# Mutating a nanobody against a HEAT repeat protein

The target was a HEAT repeat domain-containing protein, possibly just one domain of it. Its site combined helical surfaces with neighbouring loops, mixing hydrophobic and charged side chains.

Target sequence: MSLVELIAQADARGLAASGLACSDRCVPLVYEDDDLLRPLWAHLADGSDWSESLEKARAALTTVDPGEDEAALLVRRMLEEAPAERSGEALREWADACSLAALQVHRLLDPATEDTAPAADAAEDRDGGTEETSSPLVAAELRRQTVVLELVAEHGANGLRRALDVSIEGRRVLQAVVSRRARSQG

Starting binder, a 120-residue nanobody: QVQLQESGGGLVQAGGSLRLSCAASGSIDGVRRTGWYRQAPGKQRELVAAIFPLGGTKYANSVKGRFTISRDNAANTVYLQMNSLKPEDTAVYYCNVGIIDDSYDLDDYWGQGTQVTVSS

The two are predicted to dock like this:
Amino acid sequence: MSLVELIAQADARGLAASGLACSDRCVPLVYEDDDLLRPLWAHLADGSDWSESLEKARAALTTVDPGEDEAALLVRRMLEEAPAERSGEALREWADACSLAALQVHRLLDPATEDTAPAADAAEDRDGGTEETSSPLVAAELRRQTVVLELVAEHGANGLRRALDVSIEGRRVLQAVVSRRARSQG
Amino acid sequence: QVQLQESGGGLVQAGGSLRLSCAASGSIDGVRRTGWYRQAPGKQRELVAAIFPLGGTKYANSVKGRFTISRDNAANTVYLQMNSLKPEDTAVYYCNVGIIDDSYDLDDYWGQGTQVTVSS
């Protein structure tokens, strides 16, 4: 089942988990506290309202000036656009936007990618065959998004801990890539 | 293991400028942020400025507009340009690198500190 089909079929918990995982993988690139989004995972697990914790996370992000870096701005927007209510079309739209933004962040950071493609190219990665995804970094993100959606679809709330673990691994991969890229760009 | 060496501190008159440098050595994969903290006598260590992997910055309110953090990635060096210095900026300044390691533990590495003294 393709990533586009998995998002289309996901229930509210799956959509929220996917958007949150995409955000959680990328937030350490722009903020100091890796646990910034942890309260949101807790609210997702027990079904409670996350609106107050979401506003706190947004407020924390405003203490950092992202400059004009495209990847940093994409990461900020993922959290800024998160819906206060985890239901309806707003949640689906947000989860879809986070999927595309996270893929684009990975494309922008991958040294093997020649172009900084617009969001349409990230959409092609989700829809296209694996051969069109030339970047190992982007391919790994596609697999992480897929695994998160599958874990929640199969296990419900019991899959959320493993979904969080996938996000932690992805964070480290991105931080290592950025560190290596920065050293080579002297 | 990461080792940090600060330099550039000293005595300066109020209104003057200093530039601090922090050179990092060792393995620096998984860097979450690099920054400067300061500690005045009898006070807690406080964040002065930070720079994040994608170039975003954060400053303490007391130094905004006067201090600028920057980095030279090829040299593994971070800088703090301190302009319009005030006696209240007198402190030991510490370089800090935050890392997430292979076990997903958060590690902080600190330099030994460099003294900045601003006389009136």

Every structure and outcome here was computed, and none was measured. Numbering runs sequentially along each chain, without an antibody scheme. Each design mutated the best binder so far, called the baseline.

## Design 1: Arg33Lys/Asp101Asn/Tyr104Gly

After Arg33Lys/Asp101Asn/Tyr104Gly, predicted binding was tighter, making this the baseline. In CDR3, Gly104 gave up tyrosine's packing on target Ile168 and Arg172, while Asn101 newly brushed Arg172. In CDR1, Lys33 grazed target Glu32, as arginine had. The gains lay elsewhere: binder Gly30 hydrogen-bonded to target Ser179, and binder Arg32 engaged target Pro28. No single mutation could be credited.

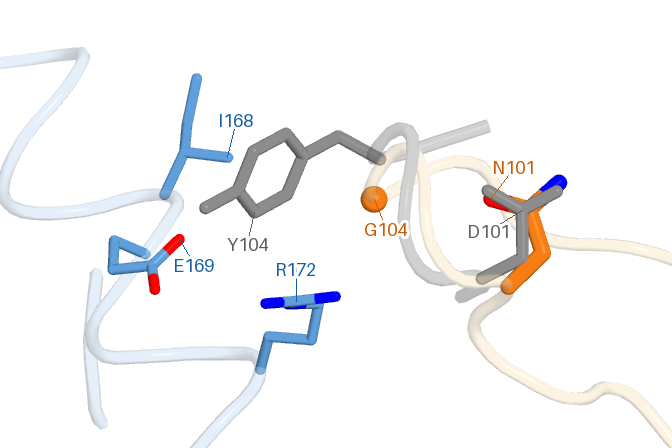
Tyr104Gly and Asp101Asn near target Ile168, Glu169 and Arg172, with old side chains gray, new ones orange and target residues blue. The close-ups each come from a single predicted structure, whose polar contacts are dashed; only those that persist from model to model count as bonds in the text.

## Design 2: Phe52Gly/Ile100Leu/Gly104Tyr

Binding-wise, Phe52Gly/Ile100Leu/Gly104Tyr was predicted to be impaired. Phe52 in CDR2 had packed on target Val30, Tyr31, Glu32 and Val64, whereas glycine made no steady contact. Losing the ring probably outweighed the new packing of Leu100 on target Gln175 and Tyr104 on target Arg172.

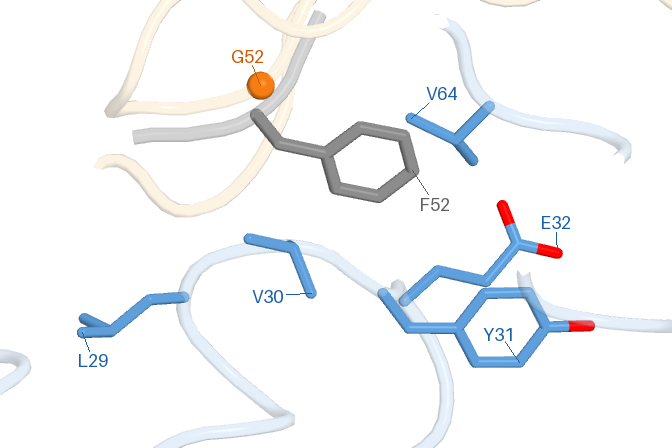
Phe52Gly beside target Val30, Tyr31, Glu32 and Val64.

## Design 3: Gly30Ala

Given Gly30Ala, modelled binding stayed about level, and the baseline stood. Glycine's backbone hydrogen bond to target Ser179 gave way to light contacts with Gln175, Ala176 and Ser179, and binder Ile28 stopped packing on target Arg183. Neither lost contact seemed essential.

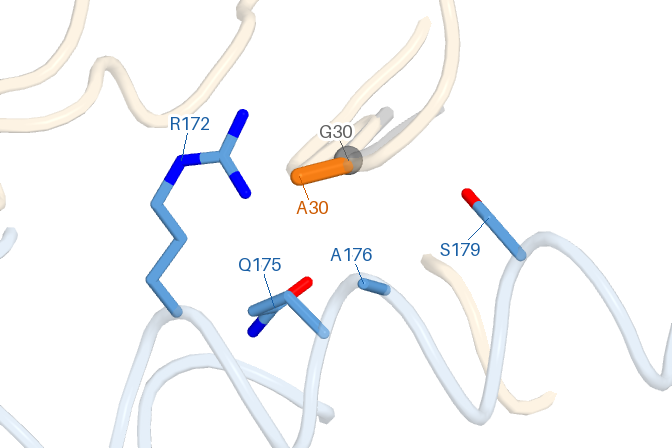
Gly30Ala beside target Gln175, Ala176 and Ser179.

## Design 4: Phe52Asn/Leu54Arg/Lys58Arg

With Phe52Asn/Leu54Arg/Lys58Arg, predicted binding deteriorated sharply. Asn52 only skimmed the surface phenylalanine had covered. Leu54 had nestled among target Leu29, Ala71, Ala72 and Val178; arginine reached target Asp69 for a salt bridge but sat near the like-charged Arg181. Arg58 kept lysine's salt bridge to target Glu32 and added a hydrogen bond to Thr63. The new polar contacts apparently could not replace hydrophobic packing.

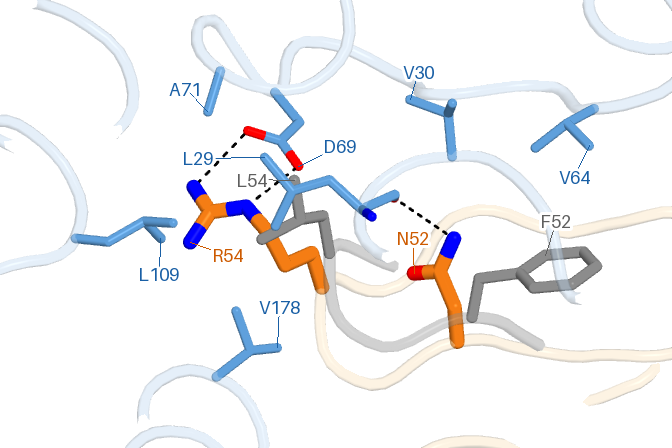
Leu54Arg and Phe52Asn among target Leu29, Val30, Val64, Asp69 and Val178.

## Design 5: Phe52Leu/Pro53Tyr/Leu54Ile

Next came Phe52Leu/Pro53Tyr/Leu54Ile, which worsened computed binding. Leu52 no longer reached target Val64, and Ile54 retained only target Leu29. Tyr53 packed on target Ser179 and Ala182 in place of proline's partner, Val178. Positions 52 and 54 stayed hydrophobic, suggesting that shape mattered too.

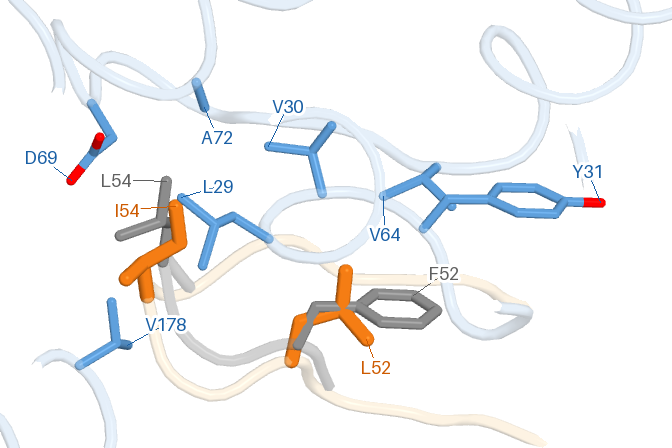
Phe52Leu and Leu54Ile near target Leu29, Val30, Tyr31 and Val64.

## Design 6: Arg32Thr/Lys33Gly/Leu54Ala

After Arg32Thr/Lys33Gly/Leu54Ala, the binder was expected to bind far more loosely, and it could not be placed reliably. Binder Arg32 had hydrogen-bonded to the backbone of target Pro28, Tyr31 and Glu32 and paired with Asp34, while Lys33 had contributed little. Shrinking Leu54 plausibly left a hydrophobic gap, but the three effects were inseparable.

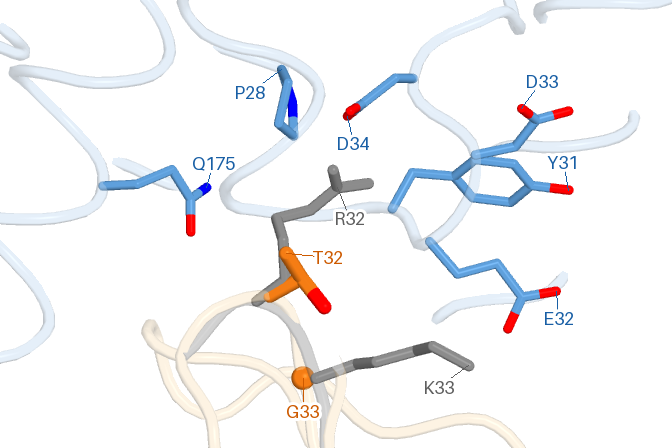
Arg32Thr and Lys33Gly laid onto the earlier pose, near target Pro28, Tyr31, Glu32 and Asp34.

## Design 7: Ile28Leu/Leu54Phe/Asn101His

In binding terms, Ile28Leu/Leu54Phe/Asn101His was modelled as weaker. Phe54 traded target Ala71, Ala72 and Val178 for Pro28, Val30 and Val64, perhaps because the ring did not fit leucine's niche. Leu28 loosened its contact with target Arg183, and His101 made no steady contact. Binder Lys33 gained a salt bridge to target Glu32, but binder Gly30 and Arg32 each lost a hydrogen bond.

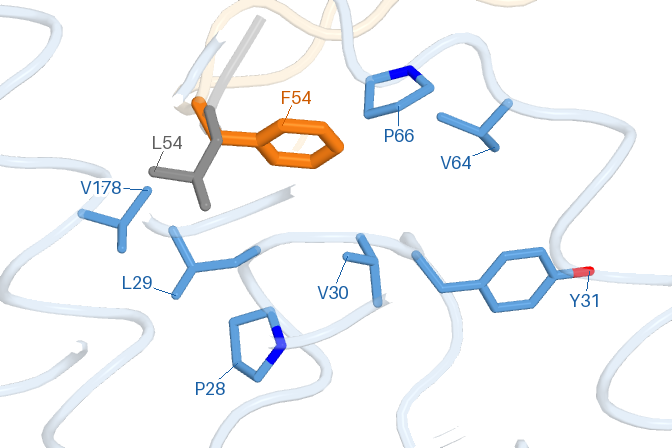
Leu54Phe beside target Pro28, Leu29, Val30 and Val64.

## Design 8: Pro53Ala

Predicted binding, given Pro53Ala, held roughly steady, so proline stayed. Alanine packed on target Leu29 where proline had used Val178, and binder Arg32 added packing on target Asp34. Either small, nonpolar residue seemed to suit this CDR2 position.

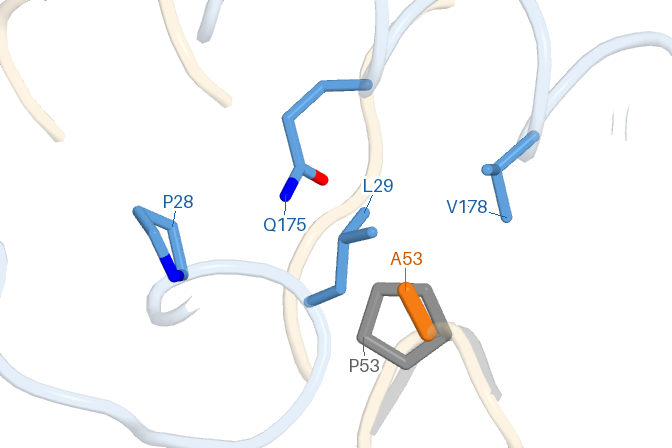
Pro53Ala near target Pro28, Leu29 and Val178.

## Design 9: Ile28Val/Phe52Leu/Gly56Tyr

For Ile28Val/Phe52Leu/Gly56Tyr, computed binding fell far below the baseline, with no trustworthy pose. The design shortened binder Ile28, which had rested on target Arg183, and again removed the Phe52 ring. Gly56 had lain lightly against target Val64, Asp65 and Pro66, where tyrosine may have lacked room.

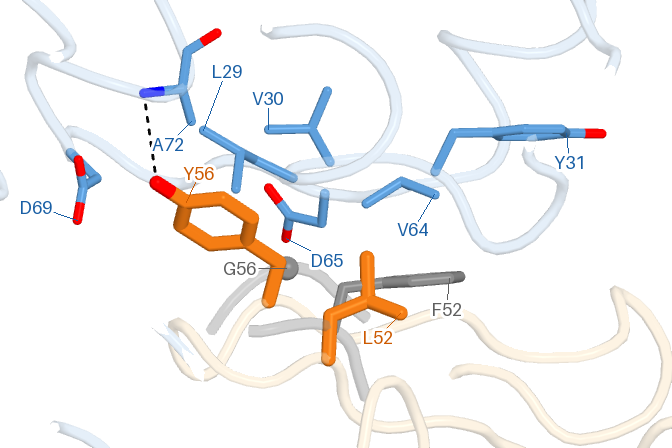
Phe52Leu and Gly56Tyr near target Val30, Tyr31, Val64 and Asp65.

## Design 10: Leu54Tyr/Lys58His/Gly104Gln

Leu54Tyr/Lys58His/Gly104Gln greatly worsened predicted binding and left the pose uncertain. Tyrosine brought bulk and a hydroxyl to leucine's hydrophobic position. Histidine, shorter and mostly neutral, was an unlikely substitute for Lys58, which had paired with target Glu32 and packed on Thr63 and Val64. The effect of replacing the lightly engaged Gly104 was unclear.

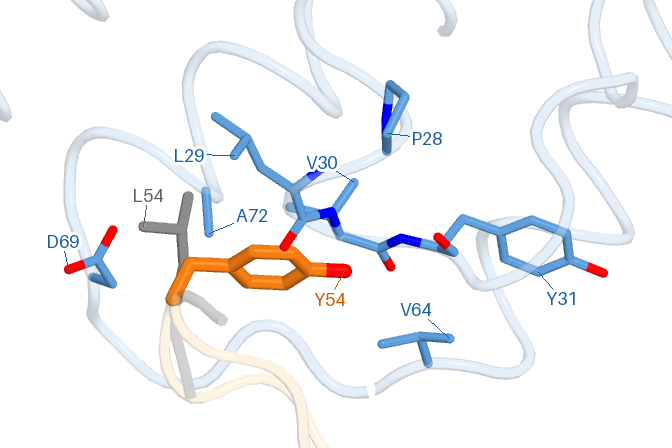
Leu54Tyr laid onto the earlier pose, near target Leu29, Val30 and Ala72.

## Design 11: Gly56Met/Lys58Thr/Leu106Tyr

After Gly56Met/Lys58Thr/Leu106Tyr, modelled binding was much looser, again without a dependable pose. Methionine may have crowded the target loop around Asp65, while threonine lacked the reach and charge of Lys58. Leu106 in CDR3 had only brushed target Glu32, which offered little clue to tyrosine's effect.

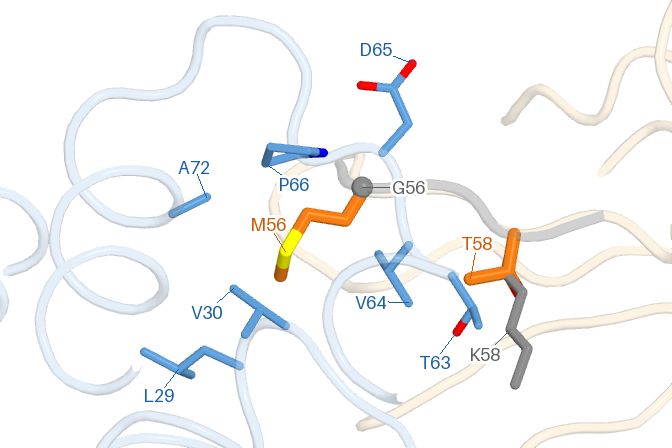
Lys58Thr and Gly56Met laid onto the earlier pose, near target Thr63, Val64, Asp65 and Pro66.

## Design 12: Arg32Ser

As for binding, Arg32Ser was predicted to improve it and became the baseline. Serine kept only the hydrogen bond to the backbone of target Pro28, surrendering even the Asp34 salt bridge. However, binder Leu54 gained a backbone-to-backbone hydrogen bond with target Leu29, though it left Val178. Binder Lys33 now packed on target Glu32, and framework Asn76 replaced Ile28 against target Arg183. The smaller side chain may have let the binder seat better.

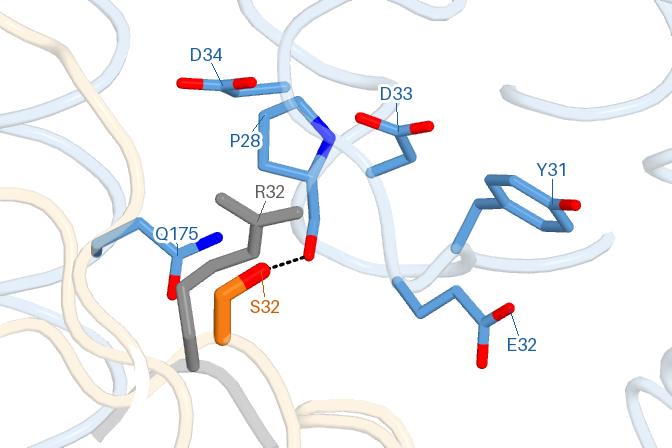
Arg32Ser beside target Pro28, Tyr31, Glu32 and Asp34.

## Design 13: Gly104Tyr

Given Gly104Tyr alone, computed binding dropped. In this baseline, glycine's backbone hydrogen-bonded to target Arg171; tyrosine exchanged that for packing on Ile168. Binder Leu54 regained target Val178, but Asn76 left target Arg183. In this setting, the ring apparently did not repay those losses.

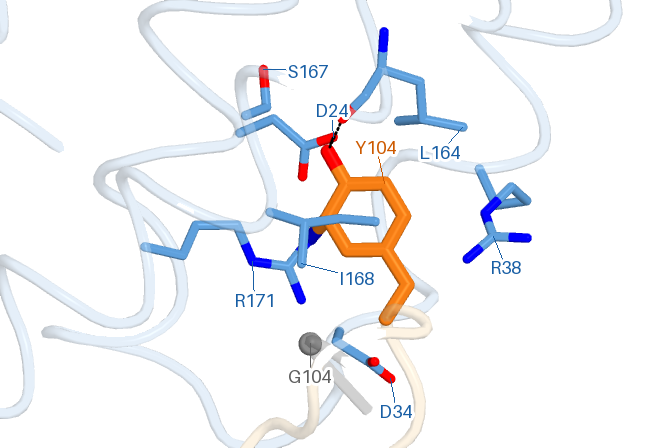
Gly104Tyr near target Ile168 and Arg171.

## Design 14: Gly30Asn/Lys33Asn/Leu54Asp

With Gly30Asn/Lys33Asn/Leu54Asp, predicted binding deteriorated greatly and the binder changed pose. Asp54 abandoned leucine's hydrophobic partners for target Ser179 and Arg183. Asn30 hydrogen-bonded to target Arg180 instead of Ser179, and Asn33 left target Glu32 for Arg172. The cost of burying a charge at position 54 may have driven the move.

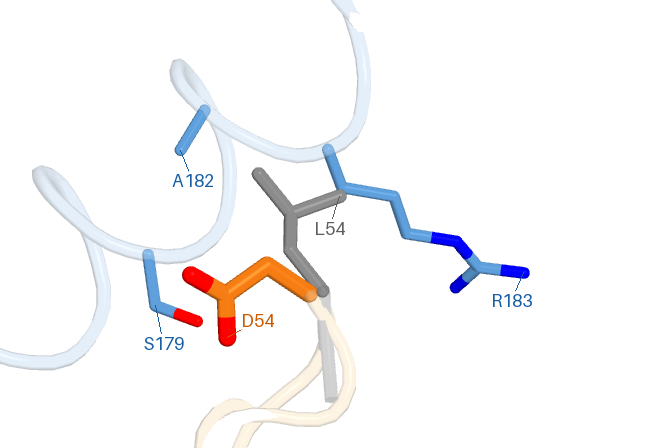
Leu54Asp near target Ser179, Ala182 and Arg183, with the old binder laid onto the new pose.

## Design 15: Ser32Gln/Gly56Phe/Thr57Ile

Then came Ser32Gln/Gly56Phe/Thr57Ile, which severely weakened modelled binding and yielded no convincing pose. Glutamine enlarged the serine that had bonded to target Pro28. Phenylalanine added bulk beside binder Thr57, whose backbone had hydrogen-bonded to that of target Asp65. Isoleucine could in principle keep that bond, so crowding at 32 or 56 seemed the likelier cause.

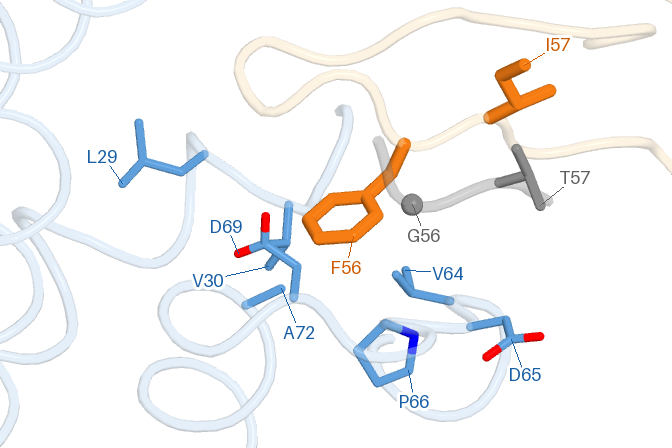
Gly56Phe and Thr57Ile near target Val64, Asp65 and Pro66.

## Design 16: Asp29Asn/Val31Ile/Gly104Tyr

After Asp29Asn/Val31Ile/Gly104Tyr, the binder was predicted to bind tighter, and this became the baseline. Asn29 exchanged a salt bridge with target Arg183 for hydrogen bonds to Arg180 and Arg183. Where valine had only grazed target Ser179, the Ile31 backbone took over Gly30's hydrogen bond to it. Binder Ser32 switched to target Gln175, and Lys33 replaced Lys58 in the salt bridge to target Glu32.

Tyr104 now packed on target Arg172, Val173 and Ala176. Since the same mutation had hurt alone, the CDR1 changes probably helped, perhaps by giving the ring a better seat.

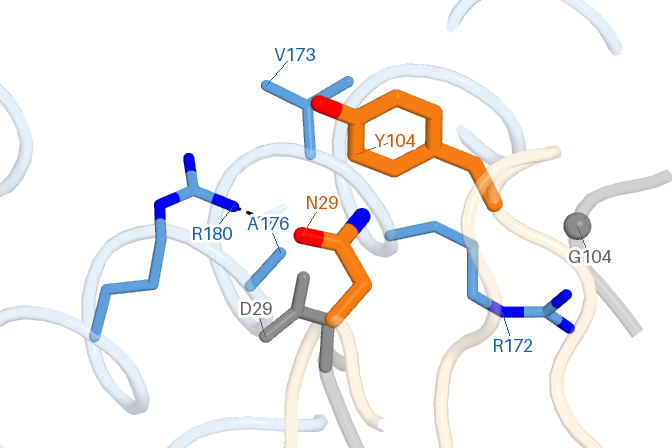
Gly104Tyr and Asp29Asn near target Arg172, Val173, Ala176 and Arg180, with the old binder laid onto the new pose.

## Design 17: Ser32Tyr

Binding-wise, Ser32Tyr was computed to be heavily impaired. Tyrosine packed on target Gln175 but lost serine's hydrogen bond to it. Binder Pro53 also came off target Pro28, and Leu106 off target Asp33, suggesting that the ring wedged the surfaces apart.

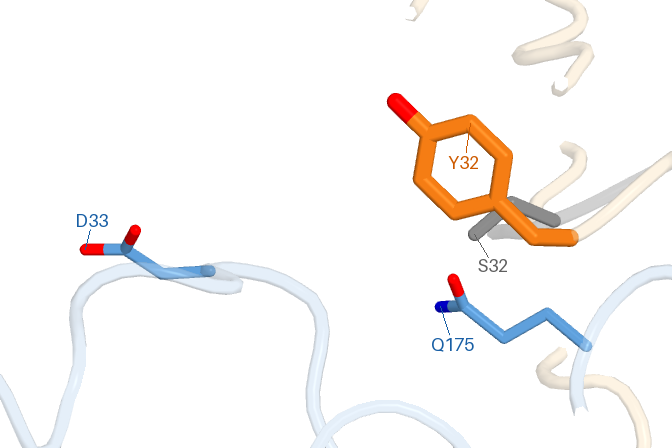
Ser32Tyr beside target Asp33 and Gln175.

## The final design

Design 16 was the best overall, with a confidently modelled interface and far better predicted binding than the start. It carried Asp29Asn/Val31Ile/Arg32Ser/Arg33Lys/Asp101Asn, with position 104 back at its original tyrosine.

Final sequence: QVQLQESGGGLVQAGGSLRLSCAASGSINGISKTGWYRQAPGKQRELVAAIFPLGGTKYANSVKGRFTISRDNAANTVYLQMNSLKPEDTAVYYCNVGIINDSYDLDDYWGQGTQVTVSS

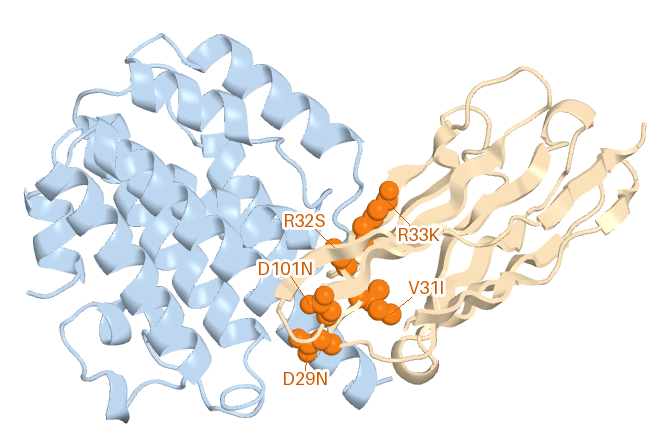
The final complex, with the target pale blue, the binder pale orange and side chains that differ from the start as orange spheres.

## What this target wants

The predictions favored a hydrophobic core in CDR2: Phe52 against target Val30, Tyr31 and Val64, and Leu54 among target Leu29, Ala71, Ala72, Leu109 and Val178. Binder position 53 accepted proline or alanine. Gly56 left room beside Thr57's backbone bond to target Asp65, and Lys58 lay along target Thr63 and Val64.

In CDR1, the models favored a small, hydrogen-bonding serine at 32, the only improvement isolated to one mutation. Around it, Asn29 and the Ile31 backbone bonded to the target helix bearing Ser179, Arg180 and Arg183, while Lys33 paired with target Glu32. In CDR3, Ile100 and Tyr104 packed along that helix, although the tyrosine paid off only alongside Asn29 and Ile31.

The clearest thing to avoid was tyrosine at binder position 32. Every design that replaced Phe52, Leu54, Gly56 or Lys58 was also predicted to bind worse, though always with other mutations present. Overall, the predictions favored close fit over added bulk or extra salt bridges.